Substitutions in an antibody Fv against molybdopterin synthase sulfur carrier subunit

Target, bacterial molybdopterin synthase sulfur carrier subunit (residues unprefixed): MKKKSLRLLYFAILRESTGISSEDLSTSANTPKELYTELKERWNLSITENELRVAVNGEFADMEDNLNEGDEIAFIPPVSGG

Starting Fv (heavy chain H:, light chain L:, each numbered sequentially): VH: QVQLQESGPGLVKPSETLSLTCTVSGFSVSSSFLHWVRQAPGKGLEWLGVITGEEITDYNTPFTSRLTISVDTSKNQFSLKLSSVTAADTAVYYCARYRNSSLGHWGQGTLVTVSS VL: EIVLTQSPDFQSVTPKEKVTITCRASQSVGKYLHWYQQKPDQSPKLLIKHVSESMSGIPSRFSGSGSGTDFTLTINSLEAEDAATYYCQQTYSEPYTFGQGTKLEIK

In silico complex, binder last:
Amino acid sequence: MKKKSLRLLYFAILRESTGISSEDLSTSANTPKELYTELKERWNLSITENELRVAVNGEFADMEDNLNEGDEIAFIPPVSGG
Amino acid sequence: QVQLQESGPGLVKPSETLSLTCTVSGFSVSSSFLHWVRQAPGKGLEWLGVITGEEITDYNTPFTSRLTISVDTSKNQFSLKLSSVTAADTAVYYCARYRNSSLGHWGQGTLVTVSS
Amino acid sequence: EIVLTQSPDFQSVTPKEKVTITCRASQSVGKYLHWYQQKPDQSPKLLIKHVSESMSGIPSRFSGSGSGTDFTLTINSLEAEDAATYYCQQTYSEPYTFGQGTKLEIK
Repeated sequence: MKKKSLRLLYFAILRESTGISSEDLSTSANTPKELYTELKERWNLSITENELRVAVNGEFADMEDNLNEGDEIAFIPPVSGG
Repeated sequence: QVQLQESGPGLVKPSETLSLTCTVSGFSVSSSFLHWVRQAPGKGLEWLGVITGEEITDYNTPFTSRLTISVDTSKNQFSLKLSSVTAADTAVYYCARYRNSSLGHWGQGTLVTVSS
Repeated sequence: EIVLTQSPDFQSVTPKEKVTITCRASQSVGKYLHWYQQKPDQSPKLLIKHVSESMSGIPSRFSGSGSGTDFTLTINSLEAEDAATYYCQQTYSEPYTFGQGTKLEIK
């Protein structure tokens, strides 16, 4: 249960759902997929991880990549056609 | 290696739309966070907005009704359109790449003058 | 919106002197405070990110410090090529904002 400090950026529907553009978070999640599961529950988000892209430190990455102390994570929701 | 370069008309008439492109090399437009920043002559820097990946944008509040930032992946370009311009929109416009919470790579900037 | 206020607005300095530029934020920005150098007719150049992390290739005479709302850029032994305008920027929360700038000139 090793914790790390991460920064989250929220865009589009995720910014609307959370009401904030960013936050710092202490978490034991080791991958973006695990992190999103935690955020989905905390914020009661409807978008599933399969619908998202993830960026780590400003570059798109894999949902199964390892997270490191101090990483900046953004989950990028899809653009809905309607 | 990583390069950004702004281009577009240097003169735009009031009430018309300012339209610029940012051509990049050394990275893919579809995999990065790109920002636009402007600087009025003799003034400081003003953040305009960001595009993440292909179409997810956030704009600075004064510009939400007039600004569009977009991507053309086939040309590896970003675009900025600012409608209904006035003399207050005269500025040097920069595109920049966001990484690690900061703007590490900037284009050279292009001056756009709004005048009759 | 987070306002960044720099001091001084302008300073005329002698080579080899130590120069200190301050940036005060209207609320805490954590470590998301960065410094840029802009020479005449050039784009801004990132000098220091996250308060104190110098970018590759930046001379060691440049250093950053501070926390919370109060931050400082220090040039330990000014060189003539350092004549420029310096900006702080926060990327803690949108909208991202810059300080008004500090212009350094050489005497």

Every structure described here, and every gain, loss or lack of change in binding, is a computational estimate rather than a measurement.

(1) H:S31H/L:Y92Q leaves predicted affinity about level with the starting design, which remains the baseline. H:H31 adds side-chain contact with F60, while the backbone hydrogen bonds from H:31 to F60 and from L:92 to S22 persist. Main-chain bonds need no particular side chain, which may explain the tolerance.

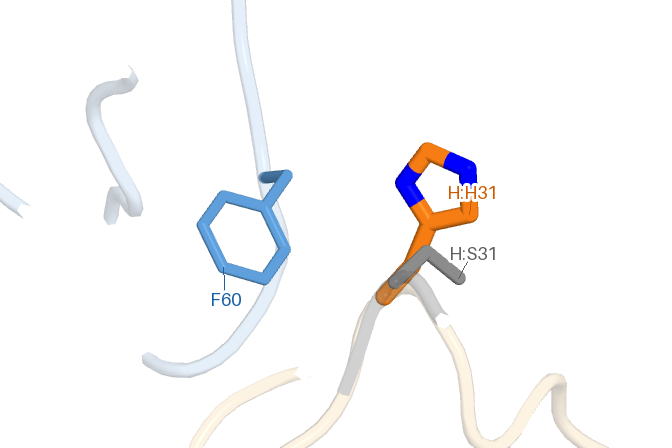
H:S31H beside target F60, with the old side chain in gray, the new one in orange and the target in blue. In every panel, a dashed line is a polar contact in that particular model; some don't hold up in repeat predictions, and the text doesn't count them.

(2) H:T52S/L:Y32T is predicted to bind much more weakly and is discarded. In the baseline, H:T52 rests against F11 and I76, and L:Y32 lies against R7 and hydrogen-bonds to D24. Both replacements are smaller and may give up packing, but the mutant cannot be placed reliably on the target, and neither substitution is isolated.

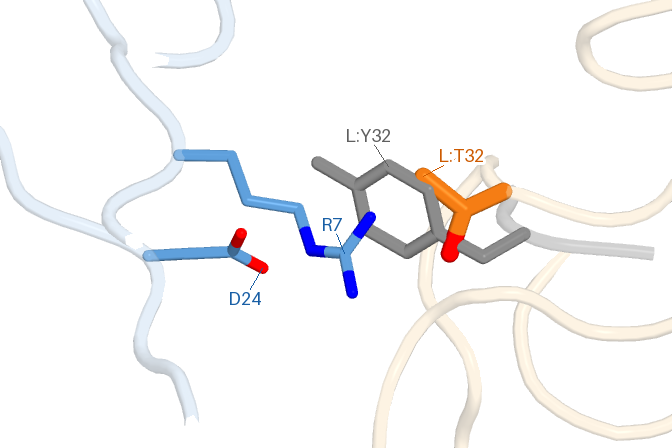
L:Y32T with target R7 and D24.

(3) H:S31K/H:D58E comes out ahead in the prediction and becomes the baseline. H:K31 preserves the backbone bond to F60. H:E58 keeps the aspartate's F11 contact and R15 salt bridge, adding packing against R15 and a hydrogen bond to the A12 backbone. Glutamate's longer reach is a plausible cause, although the gain belongs to the pair.

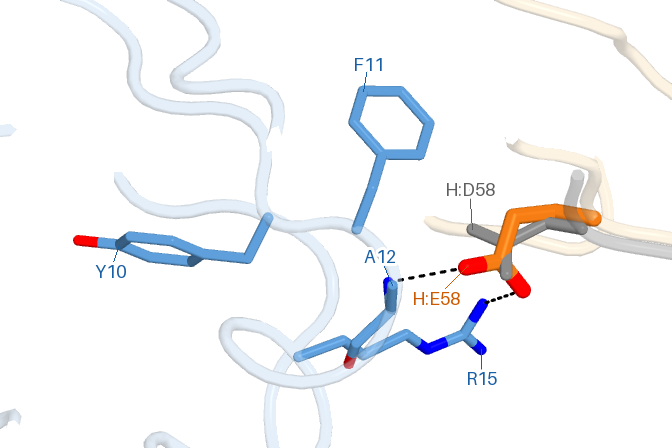
H:D58E with target Y10, F11, A12 and R15.

(4) With H:T52I/H:T57P, the modelled interaction is essentially unchanged, and the baseline stands. H:I52 reaches I76 as well as F11, while H:57 makes no lasting contact before or after. New contacts elsewhere with F60, N57 and R7 may be offset by losses: H:I56 leaves F11 and A12, and H:E58 loses its bond to A12.

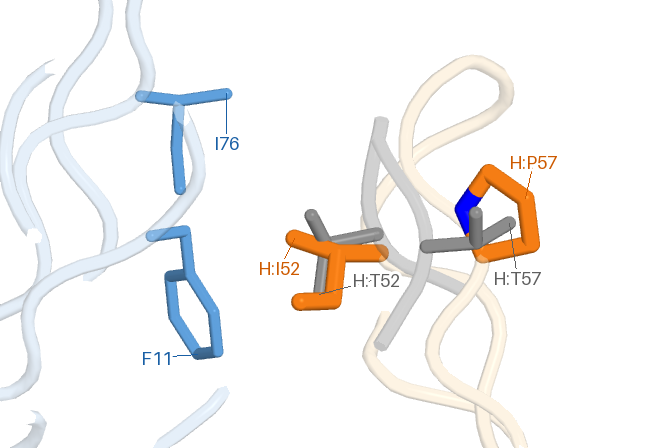
H:T52I/H:T57P with target F11 and I76.

(5) H:Y98I/L:S93D sharply decreases predicted affinity and is dropped. H:Y98 lies against L9 and E72 and hydrogen-bonds to the latter, whereas isoleucine, lacking both ring and hydroxyl, meets only G58. L:D93 forms a hydrogen bond to S21, which the serine only grazes, but L:E94 loses its own. Removing the tyrosine seems the likelier cause.

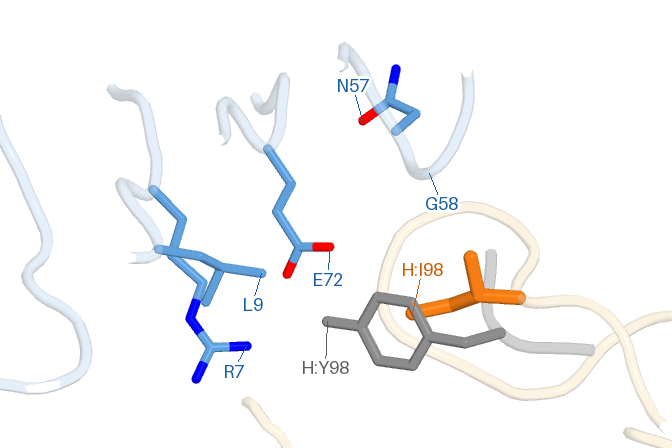
H:Y98I with target R7, L9, N57, G58 and E72.

(6) H:Y98R/H:S101K is far less likely to bind, by the model, and is not kept. Both original residues hydrogen-bond to E72. Positive charges might seem suited to that carboxylate, yet no dependable bound arrangement emerges. Long cationic side chains may fit poorly here, particularly with the target's R7 nearby.

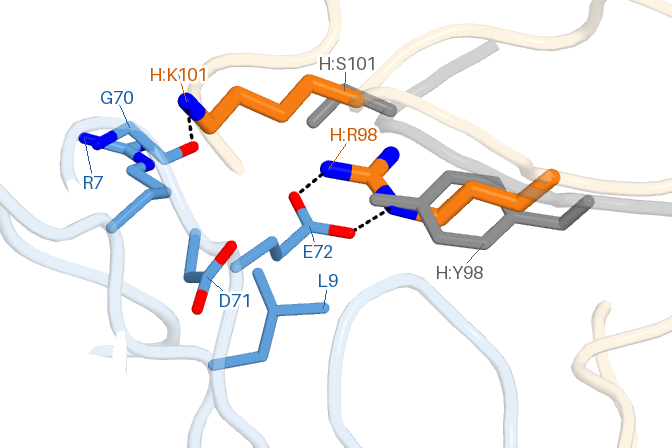
H:Y98R/H:S101K with target R7, L9, G70, D71 and E72.

(7) H:S101L/L:Y92F falls far behind in the prediction and is set aside. Its placement is too uncertain to assign contacts. Leucine cannot reproduce the serine hydroxyl's bond to E72, whereas phenylalanine could still make the backbone bond to S22, so H:S101L is the more probable source of the loss.

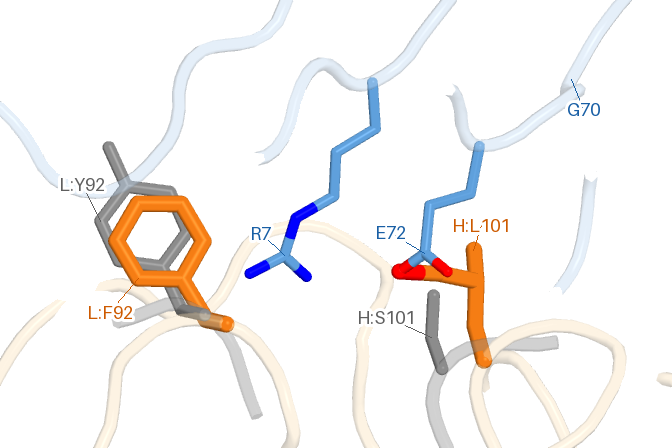
H:S101L/L:Y92F with target R7, G70 and E72.

(8) H:T52V is predicted to bind more tightly and is carried forward. The baseline threonine touches only F11, while valine contacts F11, F60 and I76. Exchanging a hydroxyl for a methyl at nearly constant size appears to suit this hydrophobic patch, despite lost hydrogen bonds elsewhere to A12 and S21. In mutant 4, isoleucine's extra bulk or the accompanying proline may cancel a similar benefit.

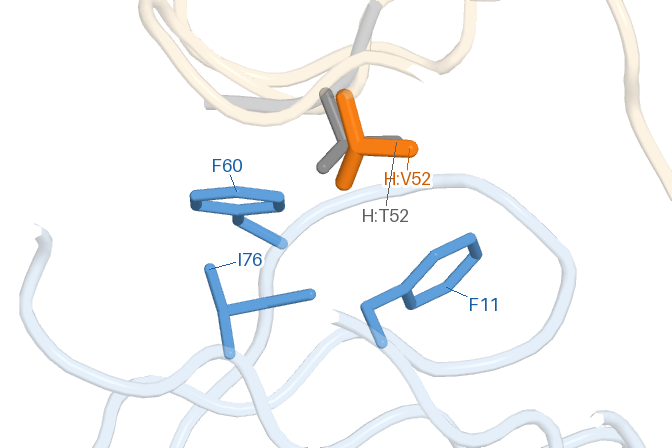
H:T52V with target F11, F60 and I76.

(9) With H:L34S/L:Y92K, predicted affinity increases, and both substitutions enter the baseline. Neither residue at H:34 engages the target steadily. L:K92 retains the backbone bond to S22 but lacks the one that the baseline tyrosine also makes to R7. These contacts do not explain the gain.

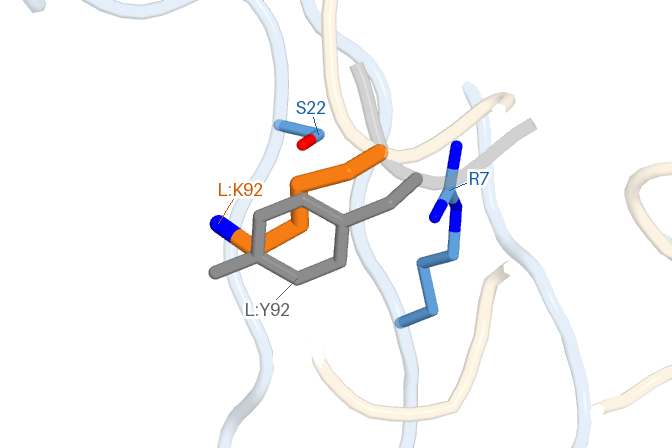
L:Y92K with target R7 and S22.

(10) H:F33Y/H:Y98H weakens the modelled interaction and is not retained. H:F33 contacts F11, A55, G58 and A74; the more polar tyrosine gains a backbone bond to G58 but loses F11 and A74. H:H98 still hydrogen-bonds to E72 but no longer reaches L9. Reduced nonpolar packing at either position could be responsible.

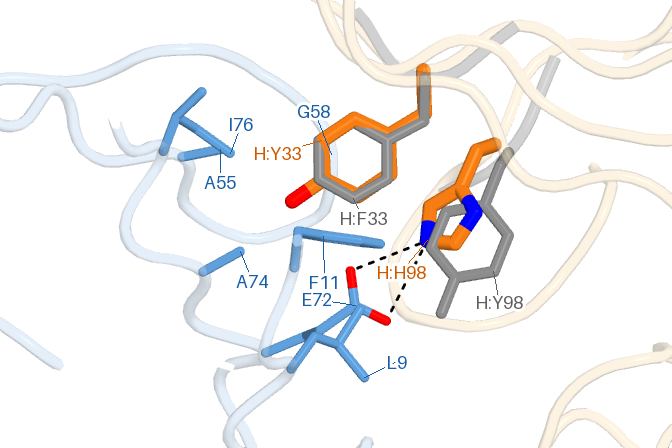
H:F33Y/H:Y98H with target L9, F11, A55, G58, E72, A74 and I76.

(11) H:I56L makes little difference to predicted affinity, so isoleucine stays. Leucine keeps the contacts with F11 and P77 and extends to A12 and V79. These target loops seem to accept either aliphatic shape, with no evident benefit from the broader contact.

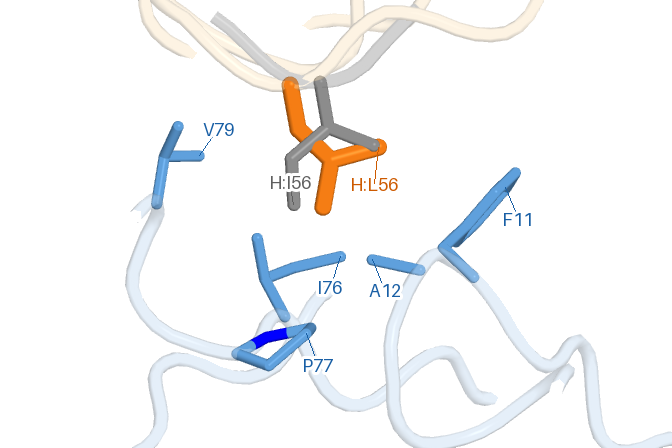
H:I56L with target F11, A12, I76, P77 and V79.

(12) H:F33V/H:N100Q is predicted to bind more weakly and is discarded. H:V33 contacts G58 and bonds to its backbone but gives up F11, A55 and A74. H:Q100 touches N57 as the asparagine does. The likely explanation is that valine is too short to cover the nonpolar surface beneath the phenyl ring.

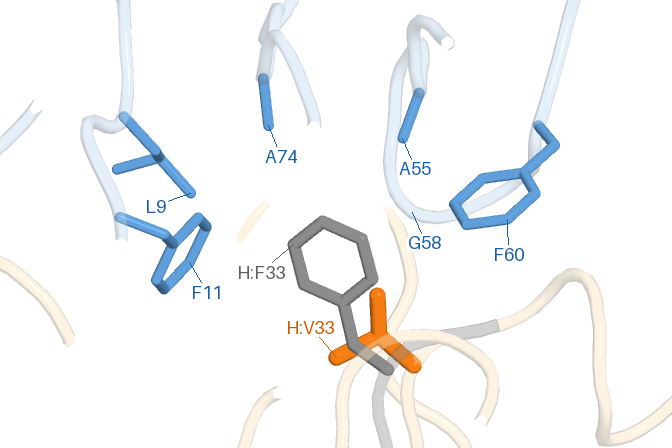
H:F33V with target L9, F11, A55, G58, F60 and A74.

(13) H:I56L/L:Y32S comes out about even in the prediction, leaving the baseline in place. Leucine repeats its contacts from mutant 11. L:S32 trades the tyrosine's packing and D24 bond for a hydrogen bond to R7. The ring thus appears dispensable here, suggesting that its removal alone may not explain mutant 2.

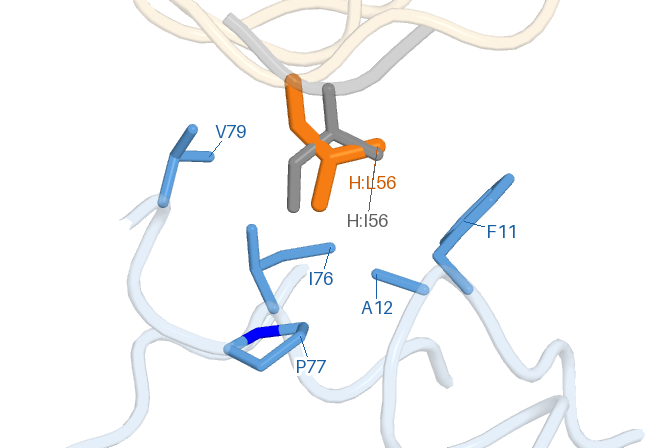
H:I56L in the double mutant, with target F11, A12, I76, P77 and V79.

(14) H:F33M/L:T91S is about as likely to bind as the baseline, by the model, and is not adopted. Methionine loses A55 and A74 but keeps F11 and G58 and adds L9, while L:S91 preserves the backbone bond to R7. Unlike tyrosine and valine, this flexible nonpolar side chain maintains contact with F11, which may be why it is tolerated.

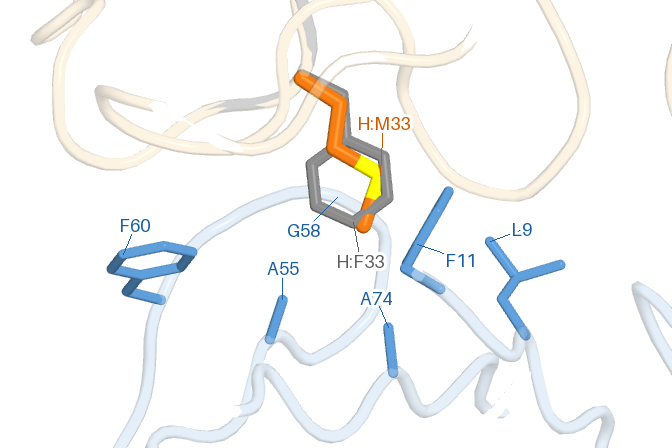
H:F33M with target L9, F11, A55, G58, F60 and A74.

(15) With H:G104D, the modelled interaction gets stronger, and the mutant becomes the baseline. Neither glycine nor aspartate makes a steady target contact. However, H:Y98 now meets G58 and H:R99 hydrogen-bonds to the G58 backbone, while L:Y32 loses its packing against D24 and L:K92 its bond to S22. The effect is presumably indirect, perhaps through a change in the shape or flexibility of CDR-H3.

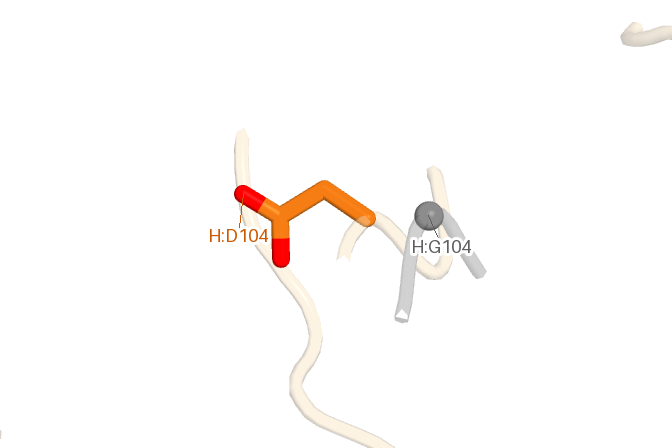
H:G104D, with no target residue near enough to be drawn.

The best design overall carries H:S31K/H:L34S/H:T52V/H:D58E/H:G104D/L:Y92K. It is predicted to bind much more tightly than the starting Fv, and its interface is modelled with confidence.

Final Fv: VH: QVQLQESGPGLVKPSETLSLTCTVSGFSVSKSFSHWVRQAPGKGLEWLGVIVGEEITEYNTPFTSRLTISVDTSKNQFSLKLSSVTAADTAVYYCARYRNSSLDHWGQGTLVTVSS VL: EIVLTQSPDFQSVTPKEKVTITCRASQSVGKYLHWYQQKPDQSPKLLIKHVSESMSGIPSRFSGSGSGTDFTLTINSLEAEDAATYYCQQTKSEPYTFGQGTKLEIK

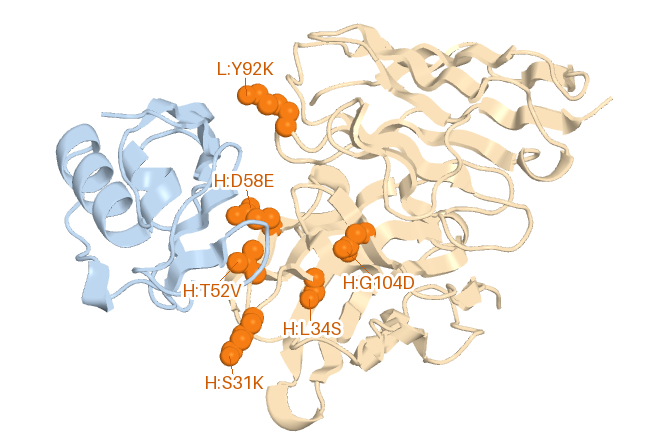
The whole final complex, with the target in pale blue, the Fv in pale orange and side chains that differ from the start as orange spheres.

The predictions favor nonpolar coverage of the target surface around F11, A55, F60, I76 and P77. This comes from phenylalanine or methionine at H:33, valine at H:52, and isoleucine or leucine at H:56. Around that core they favor complementary charges: in the final model, H:E58 and L:E94 pair with R15, H:R99 with E59, and L:K92 with D24. E72 appears best served by the neutral hydroxyls of H:Y98 and H:S101. H:31 and L:91 bond through their backbones and tolerate the side chains tried, and aspartate at H:104 is favored without direct contact.

The substitutions to avoid, each seen only in a double mutant, are those that replace H:Y98, put a long or bulky residue at H:101, reduce H:52 to serine, or place valine or tyrosine at H:33.